Interviewer: The target is the DUF3284 domain-containing protein from Jeotgalibacillus. Every structure and binding effect discussed here is a computer prediction; none has been measured.
Target sequence: MGALNQTMVIERPIETVFNETIQMEKSPEIMDQVISVKKLTEGPIGEGTRYEEVRDLGGRKVQSELVVTEFEENQSYAVTSEQNGVKIKFRYTFREEGQNSTFVTFDGTITTEGFARSLFKGMIVRMISKEELFHLQKLKKYIESRTEDTHDENND
Starting nanobody, with both chains numbered sequentially: QVQLQESGGGSVQPGGSLTLSCAASGYISSLSLVGWFRQAPGKENEGVAAILWGSGDTTYADSVKGRFTISRDNAKDTVYLRMNSLKPEDTAIYYCASLPIFTTLEGSEDYWGQGTQVTVSS

Computed backbone of the complex, before any changes:
């Protein structure tokens, strides 16, 4: 079970988990290697929304354009980057586990095109897997620290 | 701009050895793969071996594992391909290339050498 196939239960209602997960501009607060994410398109977040992401990889700033390629409210969300013959898709799914619990999956898919990039697909997969290690655990901590738990509202 | 110049090609008997060199000039990002690719007559291009410029991690095509070794001279920006136990199917034009994995703020262009011929025949 690799870092590109994660599951997690987040102890918040599905609408809260979904709406927090799609806030890509908050990624620097969640993942240490993400320097910035800026939304490039106007309007609400949905399929076709584009972001500029900058990450620190090995001391170098890596710039990517992310496109939301799947958006189904409270069900699924996917972002895809394609550059230099490498396509990376990160896909989340959401399912109610209880009134205040959400089961989340995170799947990463990496595709290389052309004979040149195919040689080092495995190396690319290892690099990306290392960067996404504990991704859902970090997301869980972020969401649960920032949002109100309705069970605890009156009990301190 | 990066320029890549291959050398060391030639003709050898089966079982023989050759070492190819690729001299690089210009800046190569630590997130670039630098390596060797080949095209045999009438066949598609294929990757042979590559090294990640910053870390030194290597990768090889299955067809050459155990026979070929890629290495880098850190002082000279030169990449070597030591080819042992050569077979007729290794006959090809060998190209050096610098291939960024990611777009950095400094650039993201592929660079290819002109190629050097390796011929393995009786």

Interviewer: The first variant changes two binder residues, L31F in CDR1 and T104S in CDR3. How does it compare with the parent, here the starting design?

Designer: It scores below the parent, which stays as it is. Leu31 packs against the target's Arg60; Phe31 turns instead to Leu57, Gly58 and Met127. Residue 104 has only slight contact either way, losing its touch on Val62. The larger aromatic ring finds more partners, so the contacts don't explain the drop, and the pair can't be separated.

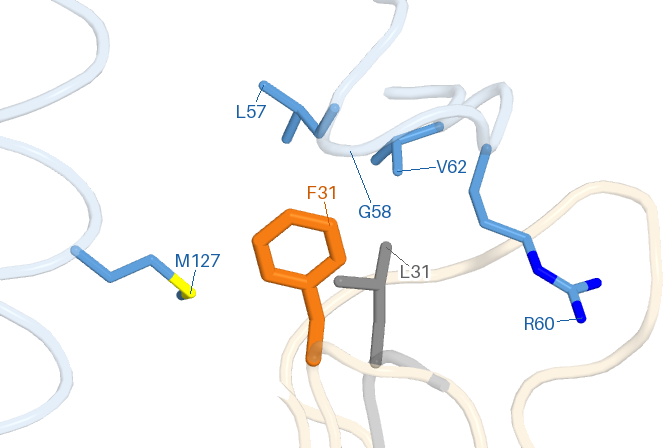
L31F, with the old side chain in gray, the new one in orange and target residues Leu57, Gly58, Arg60, Val62 and Met127 in blue. Each close-up shows one of several predicted models, with close polar atoms joined by dashes; some don't hold up in repeat predictions, and the text doesn't count them.

Interviewer: Next, L33I in CDR1 comes together with T103N in CDR3. What happens?

Designer: Predicted binding is improved, and this variant becomes the parent. Ile33 keeps Leu33's packing on the target's Phe120 and Met123. At 103, the backbone pairing with Gln63 and the bonds to Gln83 remain, while Asn103 adds a side-chain hydrogen bond to Asn84 and packs on Gln83. A polar amide probably suits these two polar target residues, though the gain belongs to the pair.

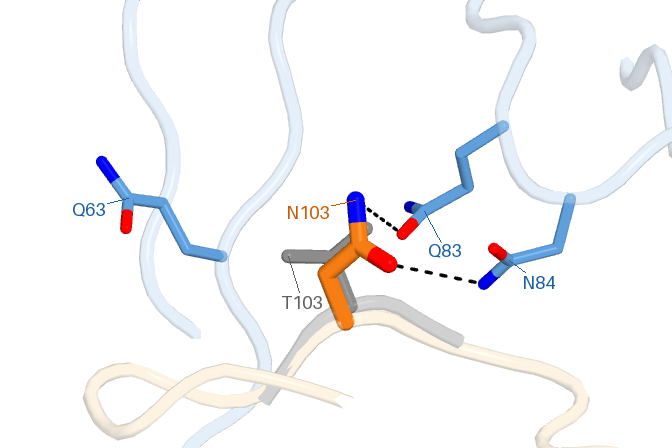
T103N beside target residues Gln63, Gln83 and Asn84.

Interviewer: Now two neighbors in CDR3 change: I101L and F102G.

Designer: Predicted affinity decreases sharply, so the parent is kept. Phe102 packs on Leu57, Val62, Met127 and Ile128 of the target; Gly102 has no side chain to do so and retains only a backbone hydrogen bond to Asn84. Leu101 still packs on Ile124 and Met127 but loses its own backbone bond to Asn84. The emptied greasy pocket is a likely cause, although I101L isn't tested separately.

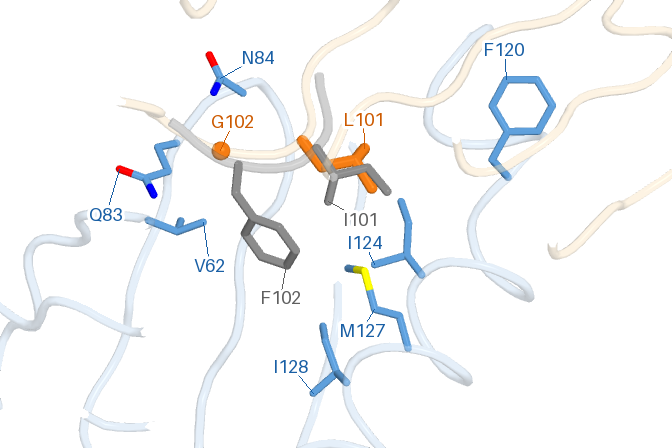
I101L and F102G near target residues Val62, Gln83, Asn84, Phe120, Ile124, Met127 and Ile128.

Interviewer: A single change follows, L105D, also in CDR3. Does it matter?

Designer: It does: the variant is superior by the score and becomes the new parent. Leu105 packs on the target's Lys61 and Gln63 and pairs with Lys61 through the backbone. Asp105 gives up the packing but keeps the pairing, and the binder's Glu106 now packs on Arg60. A negative charge probably sits better than a greasy side chain near the basic Lys61 and Arg60.

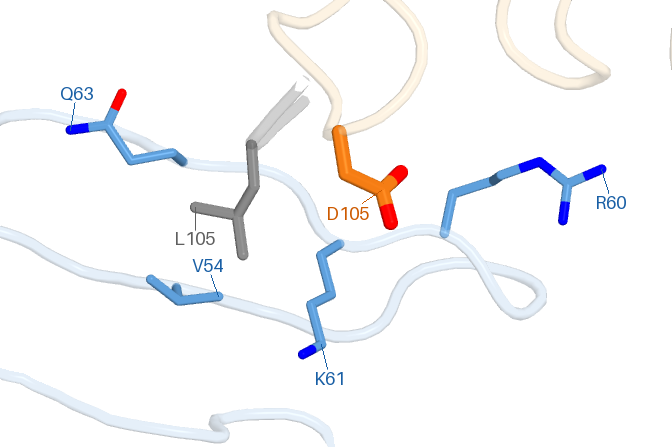
L105D near target residues Val54, Arg60, Lys61 and Gln63.

Interviewer: What about Y27Q in CDR1 with L99Q in CDR3?

Designer: This one is predicted to weaken binding by a large margin, and the parent stands. Tyr27 makes a hydrogen bond to the target's Arg60, whereas Gln27 has no steady contact. Leu99 packs on Phe120; Gln99 packs on Arg117 instead, and the neighboring Pro100 loses its backbone bond to Arg117. A polar amide is likely a poor match for the aromatic Phe120, but the two changes share the loss.

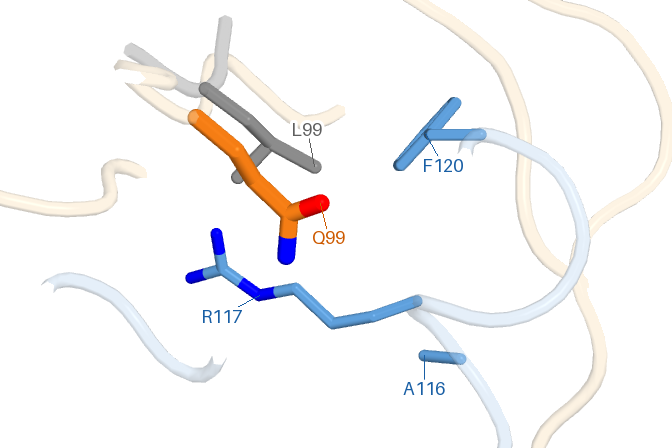
L99Q near target residues Ala116, Arg117 and Phe120.

Interviewer: Then N103T, which restores the starting residue, together with E106Q. Both are in CDR3.

Designer: Predicted binding is essentially unchanged, and the parent is retained. Thr103 keeps the backbone pairing with Gln63 and the bonds to Gln83, but loses Asn103's bond to Asn84. Gln106 is neutral, so Glu106's salt bridge with Arg60 disappears, leaving no steady contact. The score hardly registers these losses, which suggests that neither contact is decisive here, unless one change offsets the other.

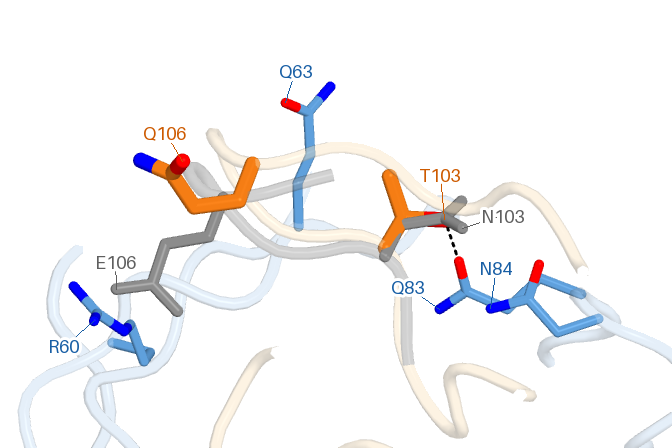
N103T and E106Q near target residues Arg60, Gln63, Gln83 and Asn84.

Interviewer: Position 99 returns, now alone: L99V.

Designer: The variant scores below the parent, which doesn't change. Val99 still packs on the target's Phe120 and even picks up Arg117, so the contact list doesn't account for the drop. One possible reason is that valine, being smaller, fills the space less well. With nothing else altered, the result belongs to this change.

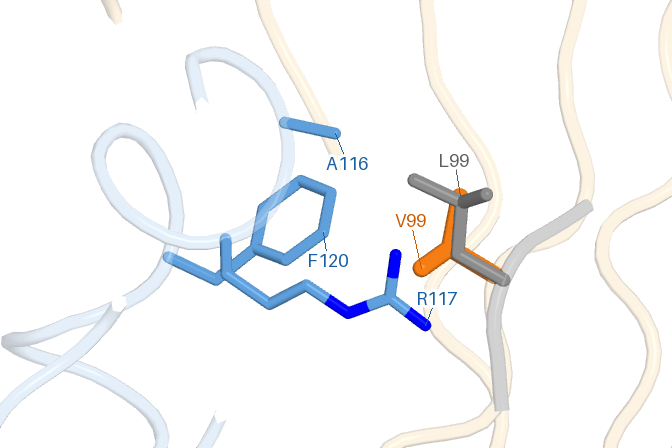
L99V near target residues Ala116, Arg117 and Phe120.

Interviewer: Three CDR3 changes arrive together: T104E, E106N and S108N.

Designer: Predicted affinity increases, and all three pass into the new parent. Thr104 has only loose contact with the target, while Glu104 forms a salt bridge with Arg60 and packs on Val62. Asn106 replaces Glu106's salt bridge to Arg60 with a hydrogen bond. Residue 108 stays at the margin near Asn84. Backbone bonds from Asn103 to Gln83 and from Asp105 to Lys61 are lost. The new opposite-charge contact at 104 plausibly helps, but the trio can't be divided.

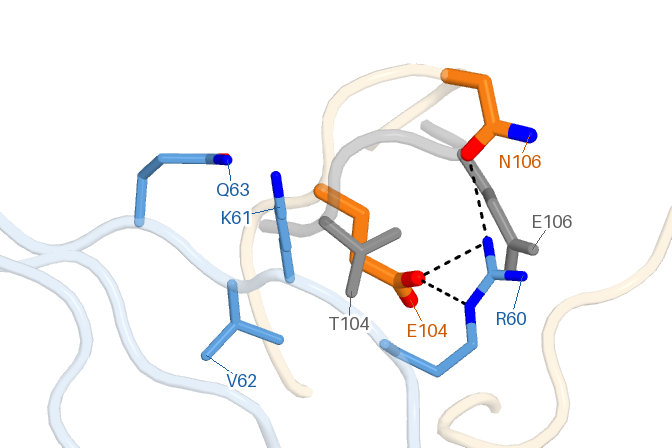
T104E and E106N near target residues Arg60, Lys61, Val62 and Gln63.

Interviewer: And N103R on its own?

Designer: The score comes out about level, so the parent remains. Arg103 trades Asn103's side-chain bonds to Gln83 and Asn84 for a salt bridge with the target's Glu52 and contacts with Gln63. The backbone pairing with Gln63 persists. New charge pairing probably compensates for the lost polar contacts.

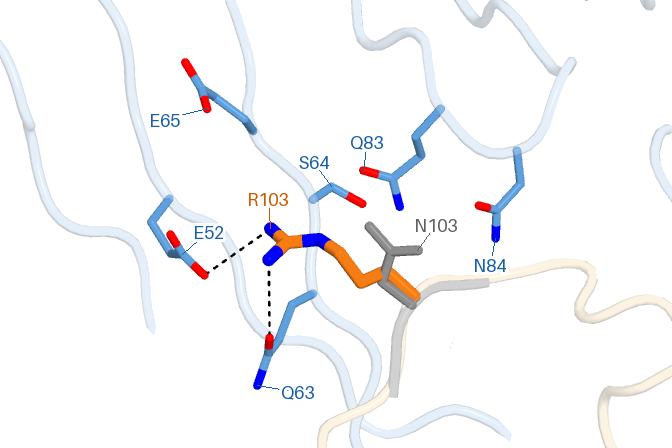
N103R near target residues Glu52, Gln63, Ser64, Glu65, Gln83 and Asn84.

Interviewer: The next variant combines Y27F in CDR1 with F102L and D110G in CDR3.

Designer: It is far inferior by the score, and the parent holds. In the parent, Tyr27 bonds to Arg60, Phe102 fills the pocket of Leu57, Val62, Met127 and Ile128, and Asp110 forms a salt bridge with Arg117. The model doesn't settle on a reliable placement for the replacements, so their contacts can't be read. Phenylalanine lacks tyrosine's hydroxyl and glycine lacks aspartate's charge, which may contribute, but no single change can be blamed.

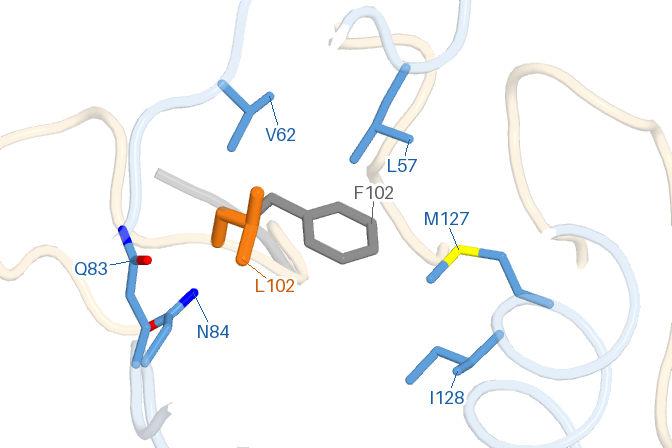
F102L near target residues Leu57, Val62, Gln83, Asn84, Met127 and Ile128.

Interviewer: Now S30D in CDR1, with L99R and D110E in CDR3.

Designer: Predicted binding is much reduced, leaving the parent in place. Arg99 still packs on Phe120 but brings its positive charge close to the target's Arg117, a likely repulsion. Glu110 keeps the negative charge of Asp110 yet loses the salt bridge with Arg117. Residue 30 merely shifts its slight contact from Arg60 to Gly58. How the loss divides among the three is unknown.

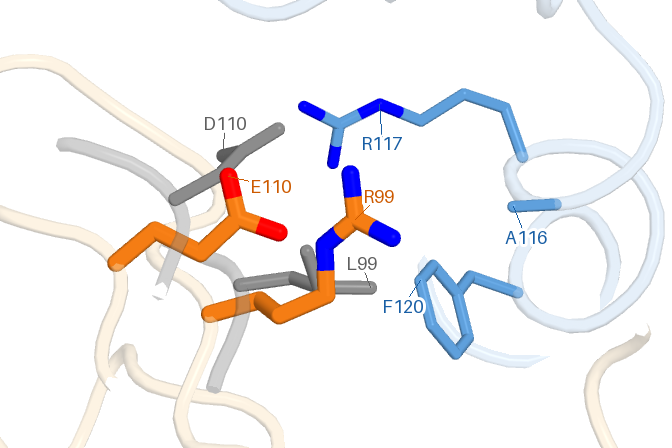
L99R and D110E near target residues Ala116, Arg117 and Phe120.

Interviewer: How does the combination of T58S in CDR2 with I101S and N108R in CDR3 fare?

Designer: It falls far below the parent, which carries on. Ile101 packs on the target's Ile124 and Met127; Ser101 keeps only the backbone bond to Asn84. Phe102 also loses Leu57 and Val62. Residues 58 and 108 have slight contact before and after. A small polar side chain is probably a poor replacement in this greasy spot, though the changes come as a set.

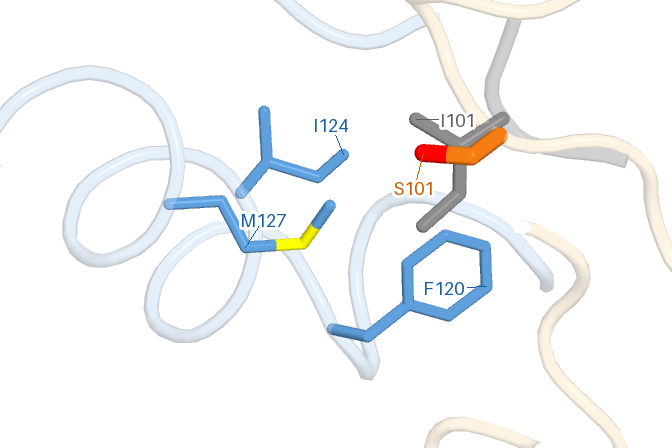
I101S near target residues Phe120, Ile124 and Met127.

Interviewer: Three more CDR3 changes: I101Y, N103H and D105Q.

Designer: This variant is predicted to weaken binding, and the parent is kept. Tyr101 retains Ile101's contacts and adds Val86 and Ile128. His103 keeps the backbone pairing with Gln63 and a bond to Gln83 but loses Asn84. Gln105 is uncharged and has no steady contact, where Asp105 bonds to Gln63. The lost polar contacts may outweigh the added packing, but the three aren't separated.

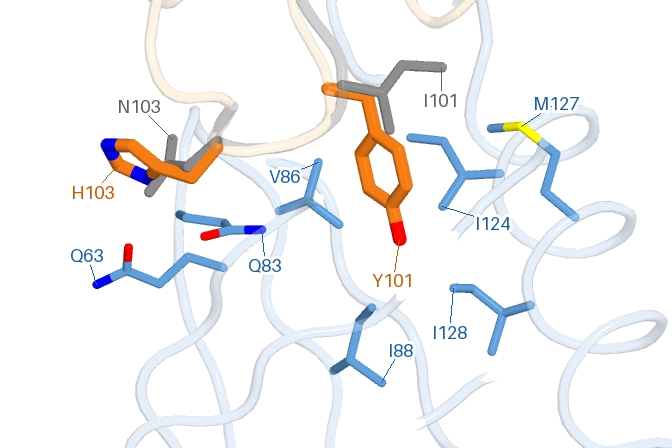
I101Y and N103H near target residues Gln63, Gln83, Val86, Ile88, Ile124, Met127 and Ile128.

Interviewer: What do I33Y in CDR1 and P100D in CDR3 do together?

Designer: Predicted affinity drops by a large amount, so the parent stays. Tyr33 still packs on Phe120 and adds Met123, while Asp100 keeps the backbone bond to Arg117. Nearby, Leu99 loses Arg117 and Ile101 loses Met127. Those losses seem too modest to explain the size of the fall.

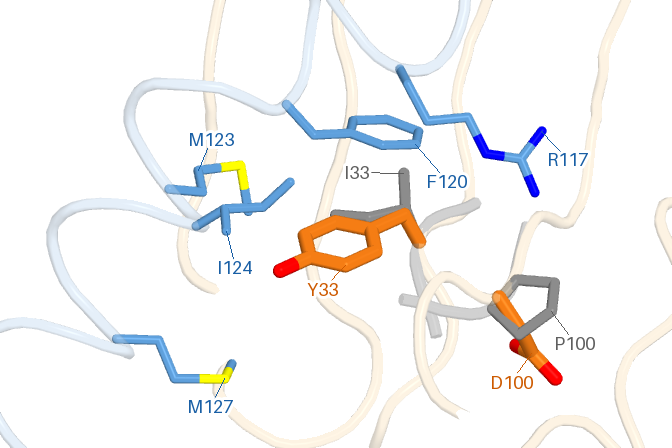
I33Y and P100D near target residues Arg117, Phe120, Met123, Ile124 and Met127.

Interviewer: And L52I in CDR2 with L99V and P100L in CDR3?

Designer: The variant scores far below the parent, which is unchanged. Ile52 and Val99 pack at least as widely as the leucines they replace, and Leu100 keeps the backbone bond to Arg117. However, Ala50 loses Leu119, and Thr59 loses Leu119 and Phe120. L99V alone also scores lower in the earlier parent, but the contacts don't show why this combination falls so far.

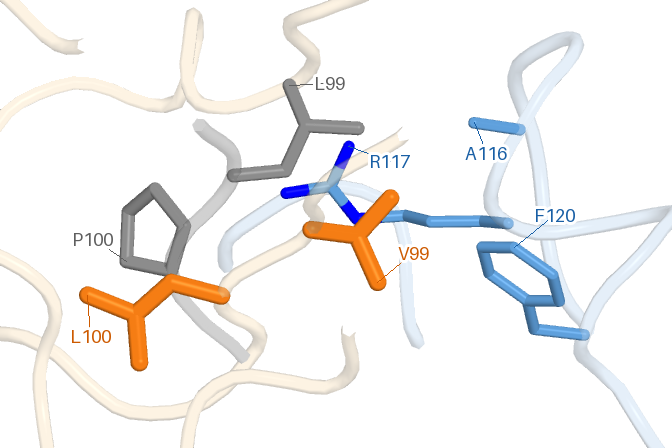
L99V and P100L near target residues Ala116, Arg117 and Phe120.

Interviewer: Which design stands as the overall best?

Designer: The parent carrying L33I, T103N, T104E, L105D, E106N and S108N. It scores far above the starting design.
Final nanobody: QVQLQESGGGSVQPGGSLTLSCAASGYISSLSIVGWFRQAPGKENEGVAAILWGSGDTTYADSVKGRFTISRDNAKDTVYLRMNSLKPEDTAIYYCASLPIFNEDNGNEDYWGQGTQVTVSS

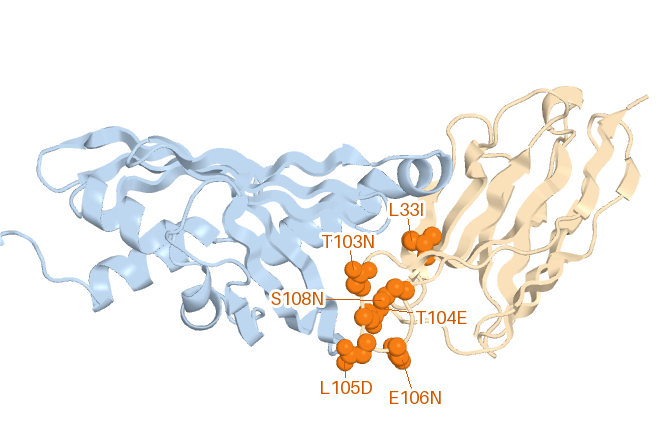
The whole final complex, with the target in pale blue, the binder in pale orange and the side chains that differ from the start as orange spheres.

Interviewer: What, then, does this target want from a binder?

Designer: The predictions favor a greasy core with charged and polar residues around it. Leucine is the best residue tried at 99, against Phe120: valine alone scores lower, and glutamine and arginine appear only in much weaker combinations. Phe102 fills the pocket of Leu57, Val62, Met127 and Ile128, and both variants that replace it fall far. Ile101 suits Ile124 and Met127; leucine, serine and tyrosine all sit in losing combinations.

Around that core, acids suit the target's basic residues. Asp105 beats leucine in a clean comparison, Glu104 pairs with Arg60 within a winning trio, and Asp110 pairs with Arg117. Tyr27 also bonds to Arg60. Position 103 is tolerant: asparagine and arginine score alike, and threonine does too when paired with E106Q.

The things to avoid are shrinking or polarizing 99, emptying the pocket at 102, and placing positive charge beside Arg117. Changes at Pro100 also deserve caution, since both variants there lose heavily, though always in company and with the backbone bond intact.